# Designing a nanobody against a GNAT family acetyltransferase

The target was a GNAT family acetyltransferase from Lachnospiraceae: MITDHNLPLNYIKKENLTGSYQGMRFMFTKEEEGLLVYIWPEPYCFEKTEDAKKTAKLFDFSEEGKLAAIDWMNEQYQARKSEWQSAVDY

The starting nanobody, numbered sequentially along its chain, was: QVQLQESGGGLVQAGGSLRLSCAASGTTEPPFWSGWYRQAPGKEREFVATIILNGSPKYADSVKGRFTISRDNAKNTVYLQMNSLKPEDTAVYYCAVRPSPTSKTRYWGQGTQVTVSS

Predicted starting complex, target first:
């Protein structure tokens, strides 16, 4: 389960923050419109992954928005679990 | 090169509705990011609504529950349905797109005036 630990908004305000959780990669970005979060399956980095494999959602740039983003990421992980687990078979 | 054309603006009484359209030409693929922004006289341009390819829409707090963004990929057109309009919604409305997730470049329309009378 992805948690709020080590996901500081003060860092995201200045730099993209990337990570992974059991076959699911993610990136937090600050946009004019809020907190934009991408998820995609391993094994490639954001730039090398086909756009069709990327899912994104925009949240408020606030602690509440970050918590909502984490909830959404965990929901996506469980709902699409075979996608994240099978990414390493290729 | 993407070109954007807004339409549907005009004068409406408070409580009324308008539907804005943003037609894209110069491309056949739907953009990753489409959005509506507005600028009232003497104010900075502000975000109104976005819709992301393979994602869900997001709205500014001031328009939630009143405005709805949608997209027709066959027509390469983005819409903004504006209900329960208020005088403070008066502004020039712009559409913008980002073609891909890796591009920071945005293409902007010329804008359409929305005026809400009390």
């Amino acid at each position: 389960m992805i948690t709020d630990h080590n996901l500081p908004l003060n860092y995201i305000k200045k730099e993209n923050l990337t990570g992974s959780y059991q076959g699911m990669r993610f990136m937090f970005t600050k946009e004019e419109e809020g907190l934009l979060v991408y998820i995609w399956p391993e094994p490639y980095c954001f730039e090398k992954t086909e756009d069709a494999k990327k899912t994104a959602k925009l949240f408020d740039f606030s602690e509440e928005g970050k918590l909502a983003a984490i909830d959404w990421m965990n929901e996506q992980y469980q709902a699409r679990k075979s996608e994240w687990q099978s990414a390493v078979d290729y | 090169q993407v070109q954007l054309q807004e339409s549907g603006g005009g004068l409406v009484q408070a409580g009324g509705s308008l539907r804005l359209s943003c037609a894209a030409s110069g491309t056949t693929e739907p953009p990753f990011w489409s959005g509506w922004y507005r600028q009232a006289p003497g104010k900075e341009r502000e975000f109104v609504a976005t819709i992301i390819l393979n994602g869900s829409p997001k709205y500014a707090d001031s328009v939630k529950g009143r405005f709805t963004i949608s997209r027709d990929n066959a027509k390469n057109t983005v819409y903004l349905q504006m209900n329960s309009l208020k005088p403070e919604d008066t502004a020039v409305y712009y559409c913008a797109v980002r073609p891909s997730p890796t591009s920071k470049t945005r293409y902007w329309g010329q804008g359409t005036q929305v005026t809400v009378s009390s």

Every structure and binding outcome described here was computed, not measured.

## Step 1: Ser56 to Asp

Changing the binder's Ser56 to Asp was predicted to leave binding about the same. This CDR2 serine had only grazed the target's Lys57, whereas aspartate packed against it and formed a salt bridge. An exposed charge pair may gain little over contact with water. The starting design remained the running best.

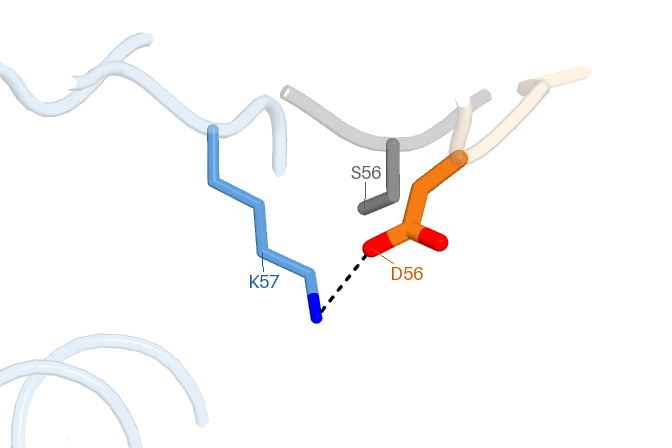
Ser56 to Asp beside the target's Lys57, with the old side chain gray, the new one orange and target residues blue. Each close-up shows one of several predicted models, with close polar atoms joined by dashes; the text counts only contacts that most of the models share.

## Step 2: Phe32 to Ile and Ile52 to Met

Substituting the binder's Phe32 to Ile and Ile52 to Met was predicted to weaken binding. Phe32, in CDR1, had rested on the target's Tyr38 and Ala56, while Ile52, in CDR2, had brushed Leu36, Ala56 and Leu58. The variant could not be placed reliably, and neither substitution could be blamed alone. Both were dropped.

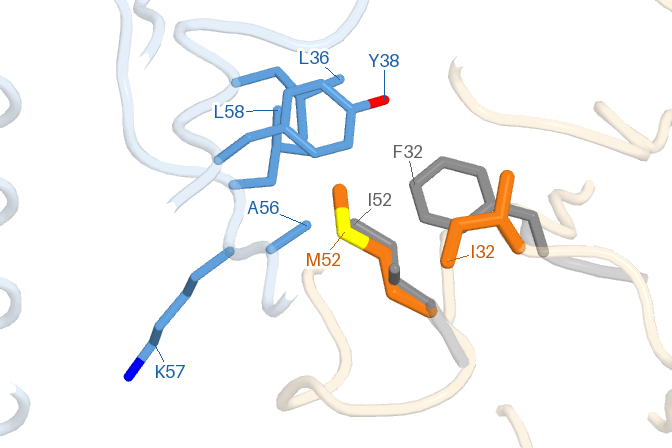
Phe32 to Ile and Ile52 to Met, with the target's Leu36, Tyr38, Ala56, Lys57 and Leu58.

## Step 3: Phe32 to Glu

With the binder's Phe32 changed to Glu, predicted binding was much weaker. No dependable pose emerged, but a charged carboxylate would plausibly suit the largely nonpolar surface of the target's Tyr38 and Ala56 far less than a ring did. Phenylalanine stayed.

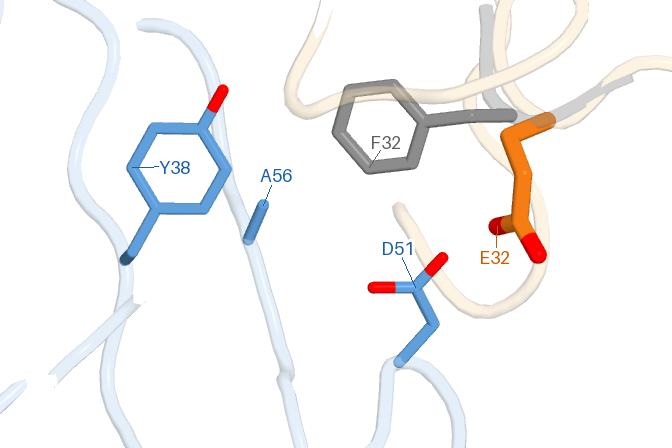
Phe32 to Glu, laid onto the earlier design's pose, with the target's Tyr38, Asp51 and Ala56.

## Step 4: Ile52 to Val and Arg106 to Leu

Pairing Ile52 to Val with Arg106 to Leu in the binder was predicted to be very harmful. Valine shortened a side chain that already scarcely reached the target, and leucine removed the CDR3 charge that had paired with the target's Glu33. Either could have mattered, and the pose was too uncertain to say more. Neither was kept.

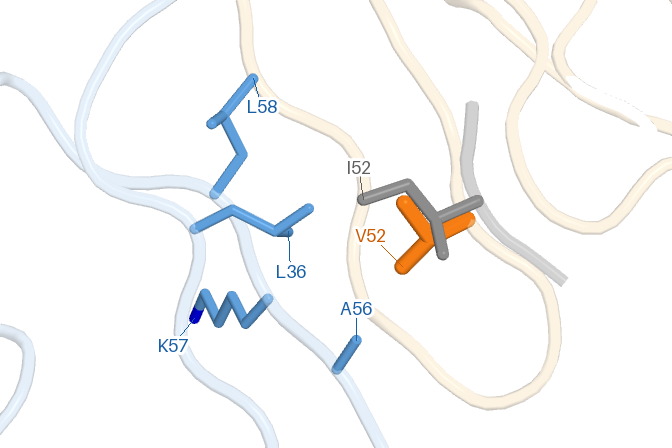
Ile52 to Val, with the target's Leu36, Ala56, Lys57 and Leu58.

## Step 5: Phe32 to Leu

The binder's Phe32 to Leu substitution was predicted to weaken binding. Leucine preserved hydrophobicity, yet the complex had no trustworthy pose. The target's Tyr38 and Ala56 seemed to favor a broad, flat ring over a smaller branched chain, and the substitution was discarded.

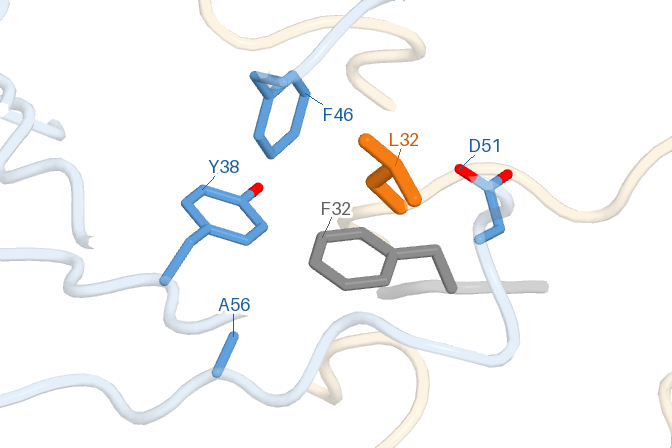
Phe32 to Leu, with the target's Tyr38, Phe46, Asp51 and Ala56.

## Step 6: Phe32 to Ile and Pro101 to Asp

Predicted binding was far weaker after changing the binder's Phe32 to Ile and Pro101 to Asp. The CDR3 proline had packed on the target's Tyr38, Asp51 and Lys54. The pair thus removed two rings from Tyr38 and may have put like charges together at Asp51, though the uncertain pose left this speculative. The starting design stood.

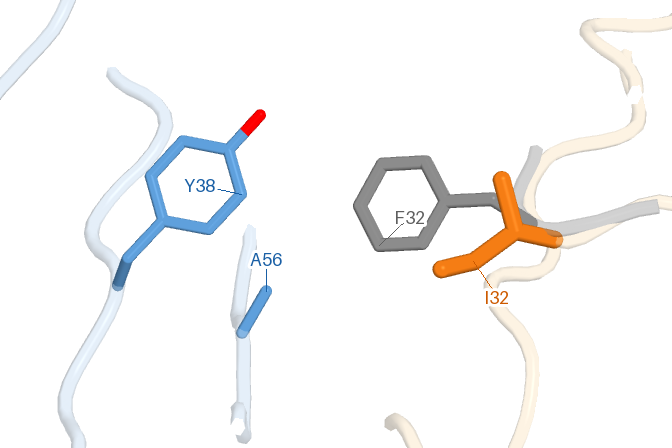
Phe32 to Ile, laid onto the earlier design's pose, with the target's Tyr38 and Ala56.

## Step 7: Ile52 to Leu

Changing the binder's Ile52 to Leu was predicted to strengthen binding. Isoleucine had made only glancing contacts, whereas leucine packed against the target's Ala56 and Lys57. The binder's nearby Asn54 also gained a hydrogen bond to the backbone of Ala56. Leucine branches one carbon farther from the backbone, which probably fitted this target strand better. This became the running best.

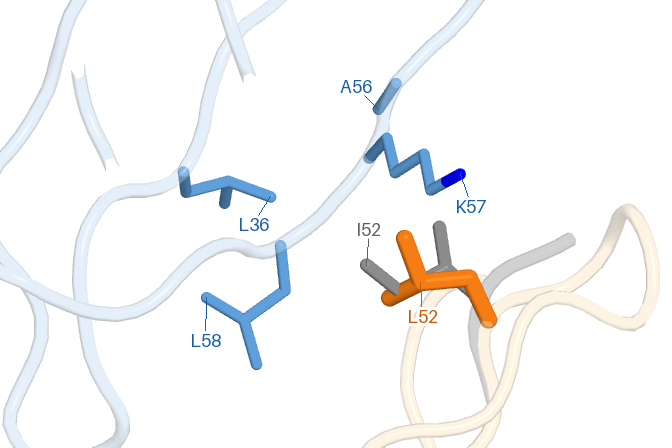
Ile52 to Leu, with the target's Leu36, Ala56, Lys57 and Leu58.

## Step 8: Lys58 to Asn

The binder's Lys58 to Asn substitution was predicted to weaken binding greatly. This CDR2 lysine had hydrogen-bonded to the backbone of the target's Glu33, packed along Leu58, Phe59 and Asp60, and formed a salt bridge with Asp60. The shorter, neutral asparagine instead lay against the target's Lys57 and Leu58, bonding to the latter's backbone.

The binder's Phe32, Trp33 and Leu52 each lost a packing contact, and its Asp61 came near the like-charged target Asp60. A new salt bridge from the binder's Arg106 to the target's Glu32 apparently could not compensate. Lysine was retained.

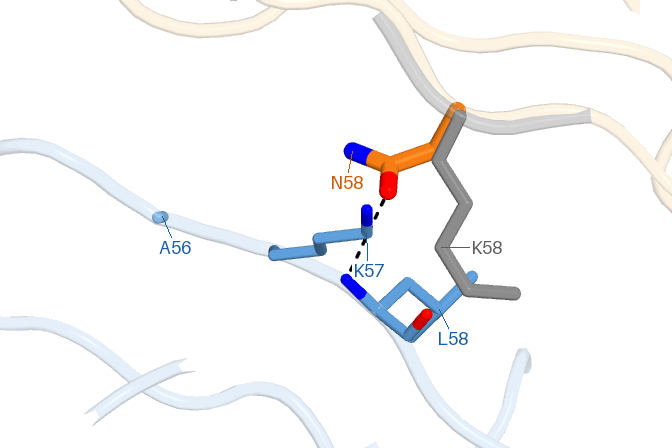
Lys58 to Asn, with the old binder laid onto the new pose and the target's Ala56, Lys57 and Leu58.

## Step 9: Asn54 to Phe and Lys104 to Tyr

Together, Asn54 to Phe and Lys104 to Tyr in the binder were predicted to be very harmful. Asn54 lost its hydrogen bond to the target's Ala56 backbone, and Lys104, in CDR3, lost its salt bridge to Glu31. Neither aromatic replacement found a lasting contact, although the binder's Thr50 gained packing on the target's Glu33. The two losses could not be weighed separately, and the pair was dropped.

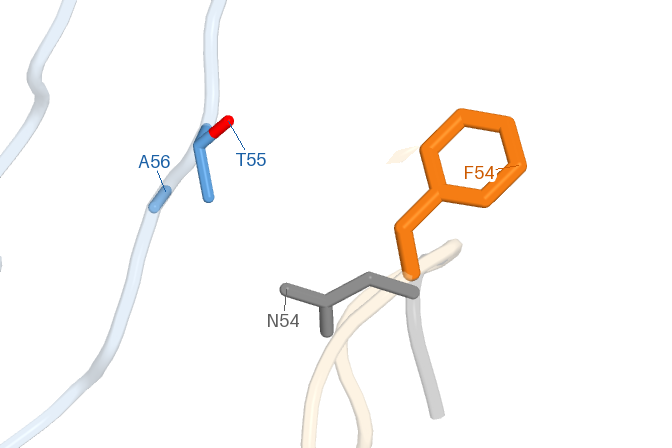
Asn54 to Phe, with the target's Thr55 and Ala56.

## Step 10: Asn54 to Asp

Predicted binding was weaker with the binder's Asn54 changed to Asp. The hydrogen bond to the target's Ala56 backbone gave way to a faint touch. Aspartate matches asparagine in size but lacks its amide donor, which may have been what that backbone needed. Asparagine stayed.

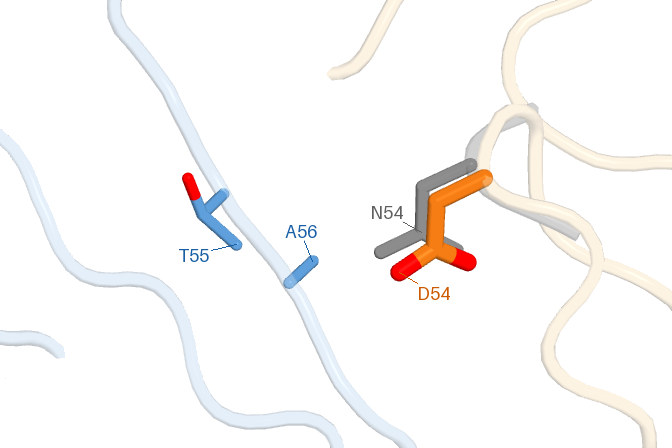
Asn54 to Asp, with the target's Thr55 and Ala56.

## Step 11: Lys58 to Tyr

Substituting the binder's Lys58 to Tyr was predicted to weaken binding sharply. Tyrosine still packed on the target's Leu58 and Phe59, but a hydrogen bond replaced the salt bridge to Asp60, and the bond to the Glu33 backbone vanished. The binder's Arg98 also lost a hydrogen bond to the target's Tyr38. These polar losses probably outweighed the preserved packing, and the running best was unchanged.

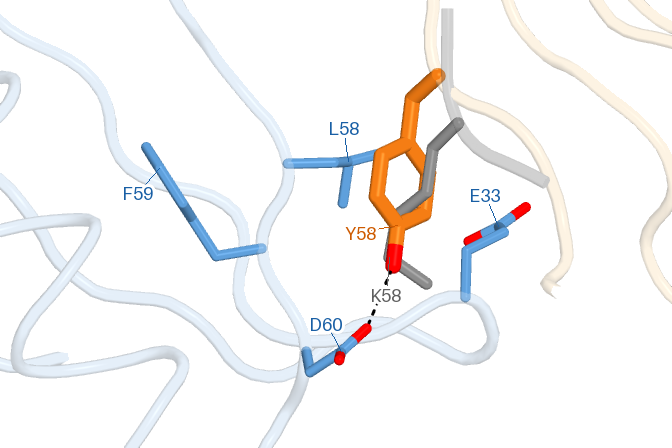
Lys58 to Tyr, with the target's Glu33, Leu58, Phe59 and Asp60.

## Step 12: Lys58 to Tyr and Thr105 to Arg

Combining Lys58 to Tyr with Thr105 to Arg in the binder was predicted to be harmless, with no clear gain. Here tyrosine kept lysine's bond to the target's Glu33 backbone and its packing on Leu58, Phe59 and Asp60, while hydrogen-bonding to Asp60. The salt bridge therefore seemed dispensable when the other contacts survived.

Only Arg105 distinguished this variant from the previous one, yet neither residue at this CDR3 position steadily touched the target, so its contacts did not explain the recovery. The pair was not carried forward.

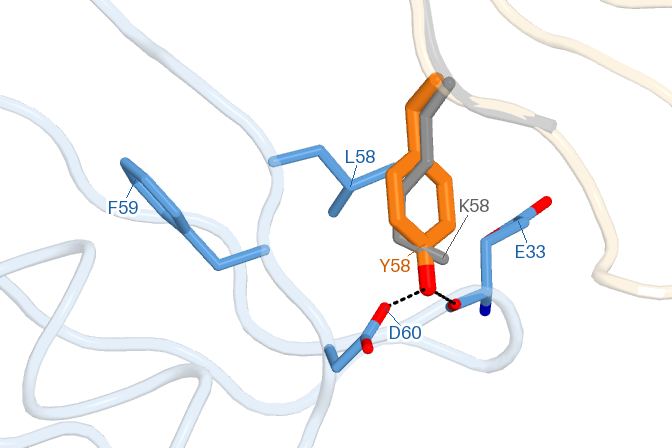
Lys58 to Tyr, with the target's Glu33, Leu58, Phe59 and Asp60.

## Step 13: Trp33 to Met

The binder's Trp33 to Met substitution was predicted to be helpful. The CDR1 tryptophan had packed on the target's Glu31, Glu33, Leu36 and Leu58, while methionine only skimmed the last three. However, the binder's framework Tyr37 now packed on the target's Glu32, and its Thr50 on Glu33 and Leu58. Removing the bulky ring may have let these neighbors settle closer. This became the running best.

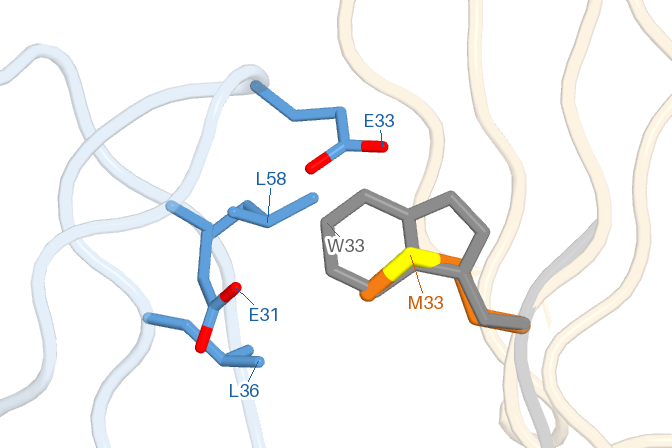
Trp33 to Met, with the target's Glu31, Glu33, Leu36 and Leu58.

## Step 14: Lys58 to Asn

In the updated binder, Lys58 to Asn was predicted to weaken binding. Asparagine kept the bond to the target's Glu33 backbone and packing on Leu58, but lost Phe59 and Asp60, probably for lack of reach. The binder's Met33, Phe47 and Leu52 gained packing on the target's Glu33, Glu32 and Leu36, respectively. The setback was smaller than in step 8, but lysine stayed.

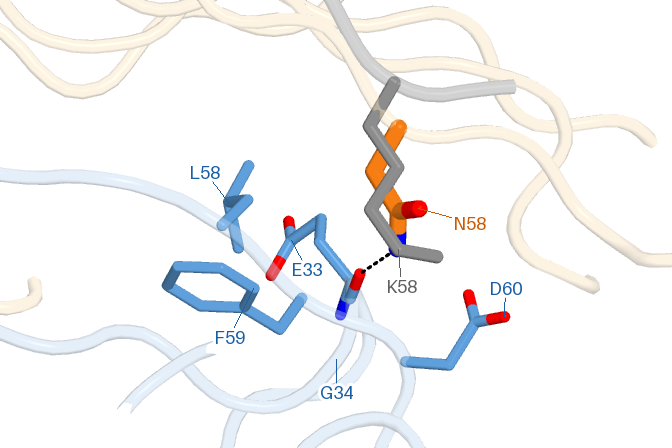
Lys58 to Asn, with the target's Glu33, Gly34, Leu58, Phe59 and Asp60.

## Step 15: Ser34 to Met and Arg106 to Lys

Predicted binding was stronger after changing the binder's Ser34 to Met and Arg106 to Lys. Arginine had formed a salt bridge with the target's Glu33, while lysine paired with both Glu32 and Glu33 in that acidic loop. The binder's Met33 also gained packing on Glu33, and its Lys104 on Glu31. Position 34, in CDR1, made no stable target contact before or after, but an indirect contribution could not be excluded. Both substitutions entered the running best.

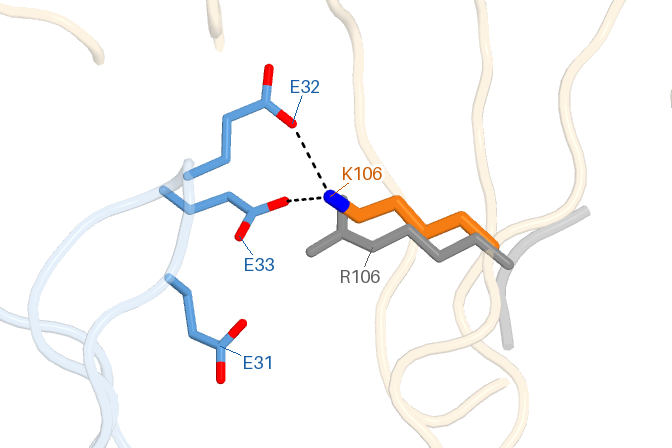
Arg106 to Lys, with the target's Glu31, Glu32 and Glu33.

## Step 16: Pro57 to Thr

Changing the binder's Pro57 to Thr made little difference to predicted binding. Neither residue at this CDR2 position held a contact with the target, and the substitution was not kept.

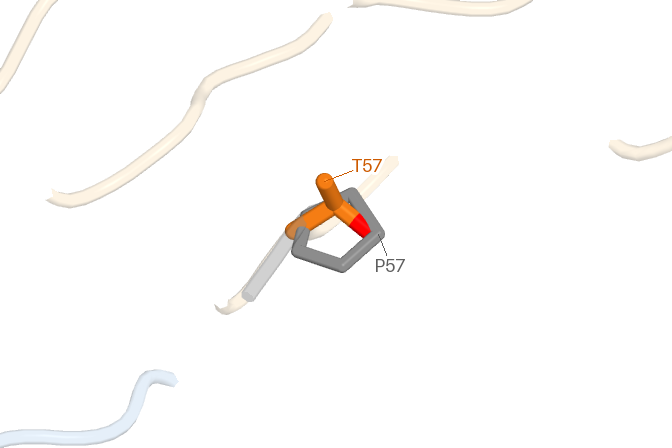
Pro57 to Thr, with no target residue close enough to be drawn.

## What this target wants from a binder

The best design came from step 15 and carried Trp33 to Met, Ser34 to Met, Ile52 to Leu and Arg106 to Lys. Its interface was modelled confidently, and its predicted binding was far stronger than the starting design's.

Its sequence was: QVQLQESGGGLVQAGGSLRLSCAASGTTEPPFMMGWYRQAPGKEREFVATILLNGSPKYADSVKGRFTISRDNAKNTVYLQMNSLKPEDTAVYYCAVRPSPTSKTKYWGQGTQVTVSS

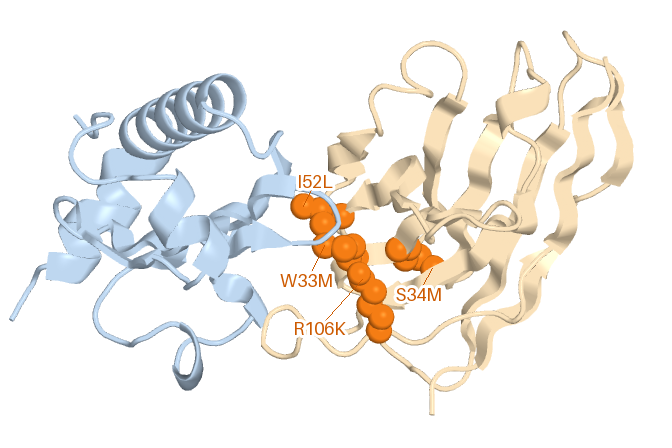
The final complex, with the target pale blue, the binder pale orange and side chains that differ from the start as orange spheres.

The predictions favored positive side chains around the target's acidic residues. The binder's Arg98 and Lys104 paired with Glu31, Arg45 with Glu32, and Lys106 with Glu32 and Glu33. The binder's Lys58 reached both the Glu33 backbone and Asp60, which also paired with its Lys64. Most of these charges were never tested individually.

On the target's strands, the predictions favored well-fitted nonpolar shapes: the binder's aromatic Phe32 on Leu36, Tyr38 and Ala56, and its Leu52 on Ala56 and Lys57. The binder's Pro101 also packed on Tyr38, though it was never changed alone. At binder position 33, methionine was preferred to tryptophan, and it joined Tyr37, Phe47 and Thr50 around the target's Glu33.

The predictions argued against aliphatic or acidic replacements for the binder's Phe32, and against a short neutral residue at its position 58, where tyrosine was tolerated only alongside Arg105. They also favored asparagine over aspartate at binder position 54, although its backbone hydrogen bond was not among the final design's contacts.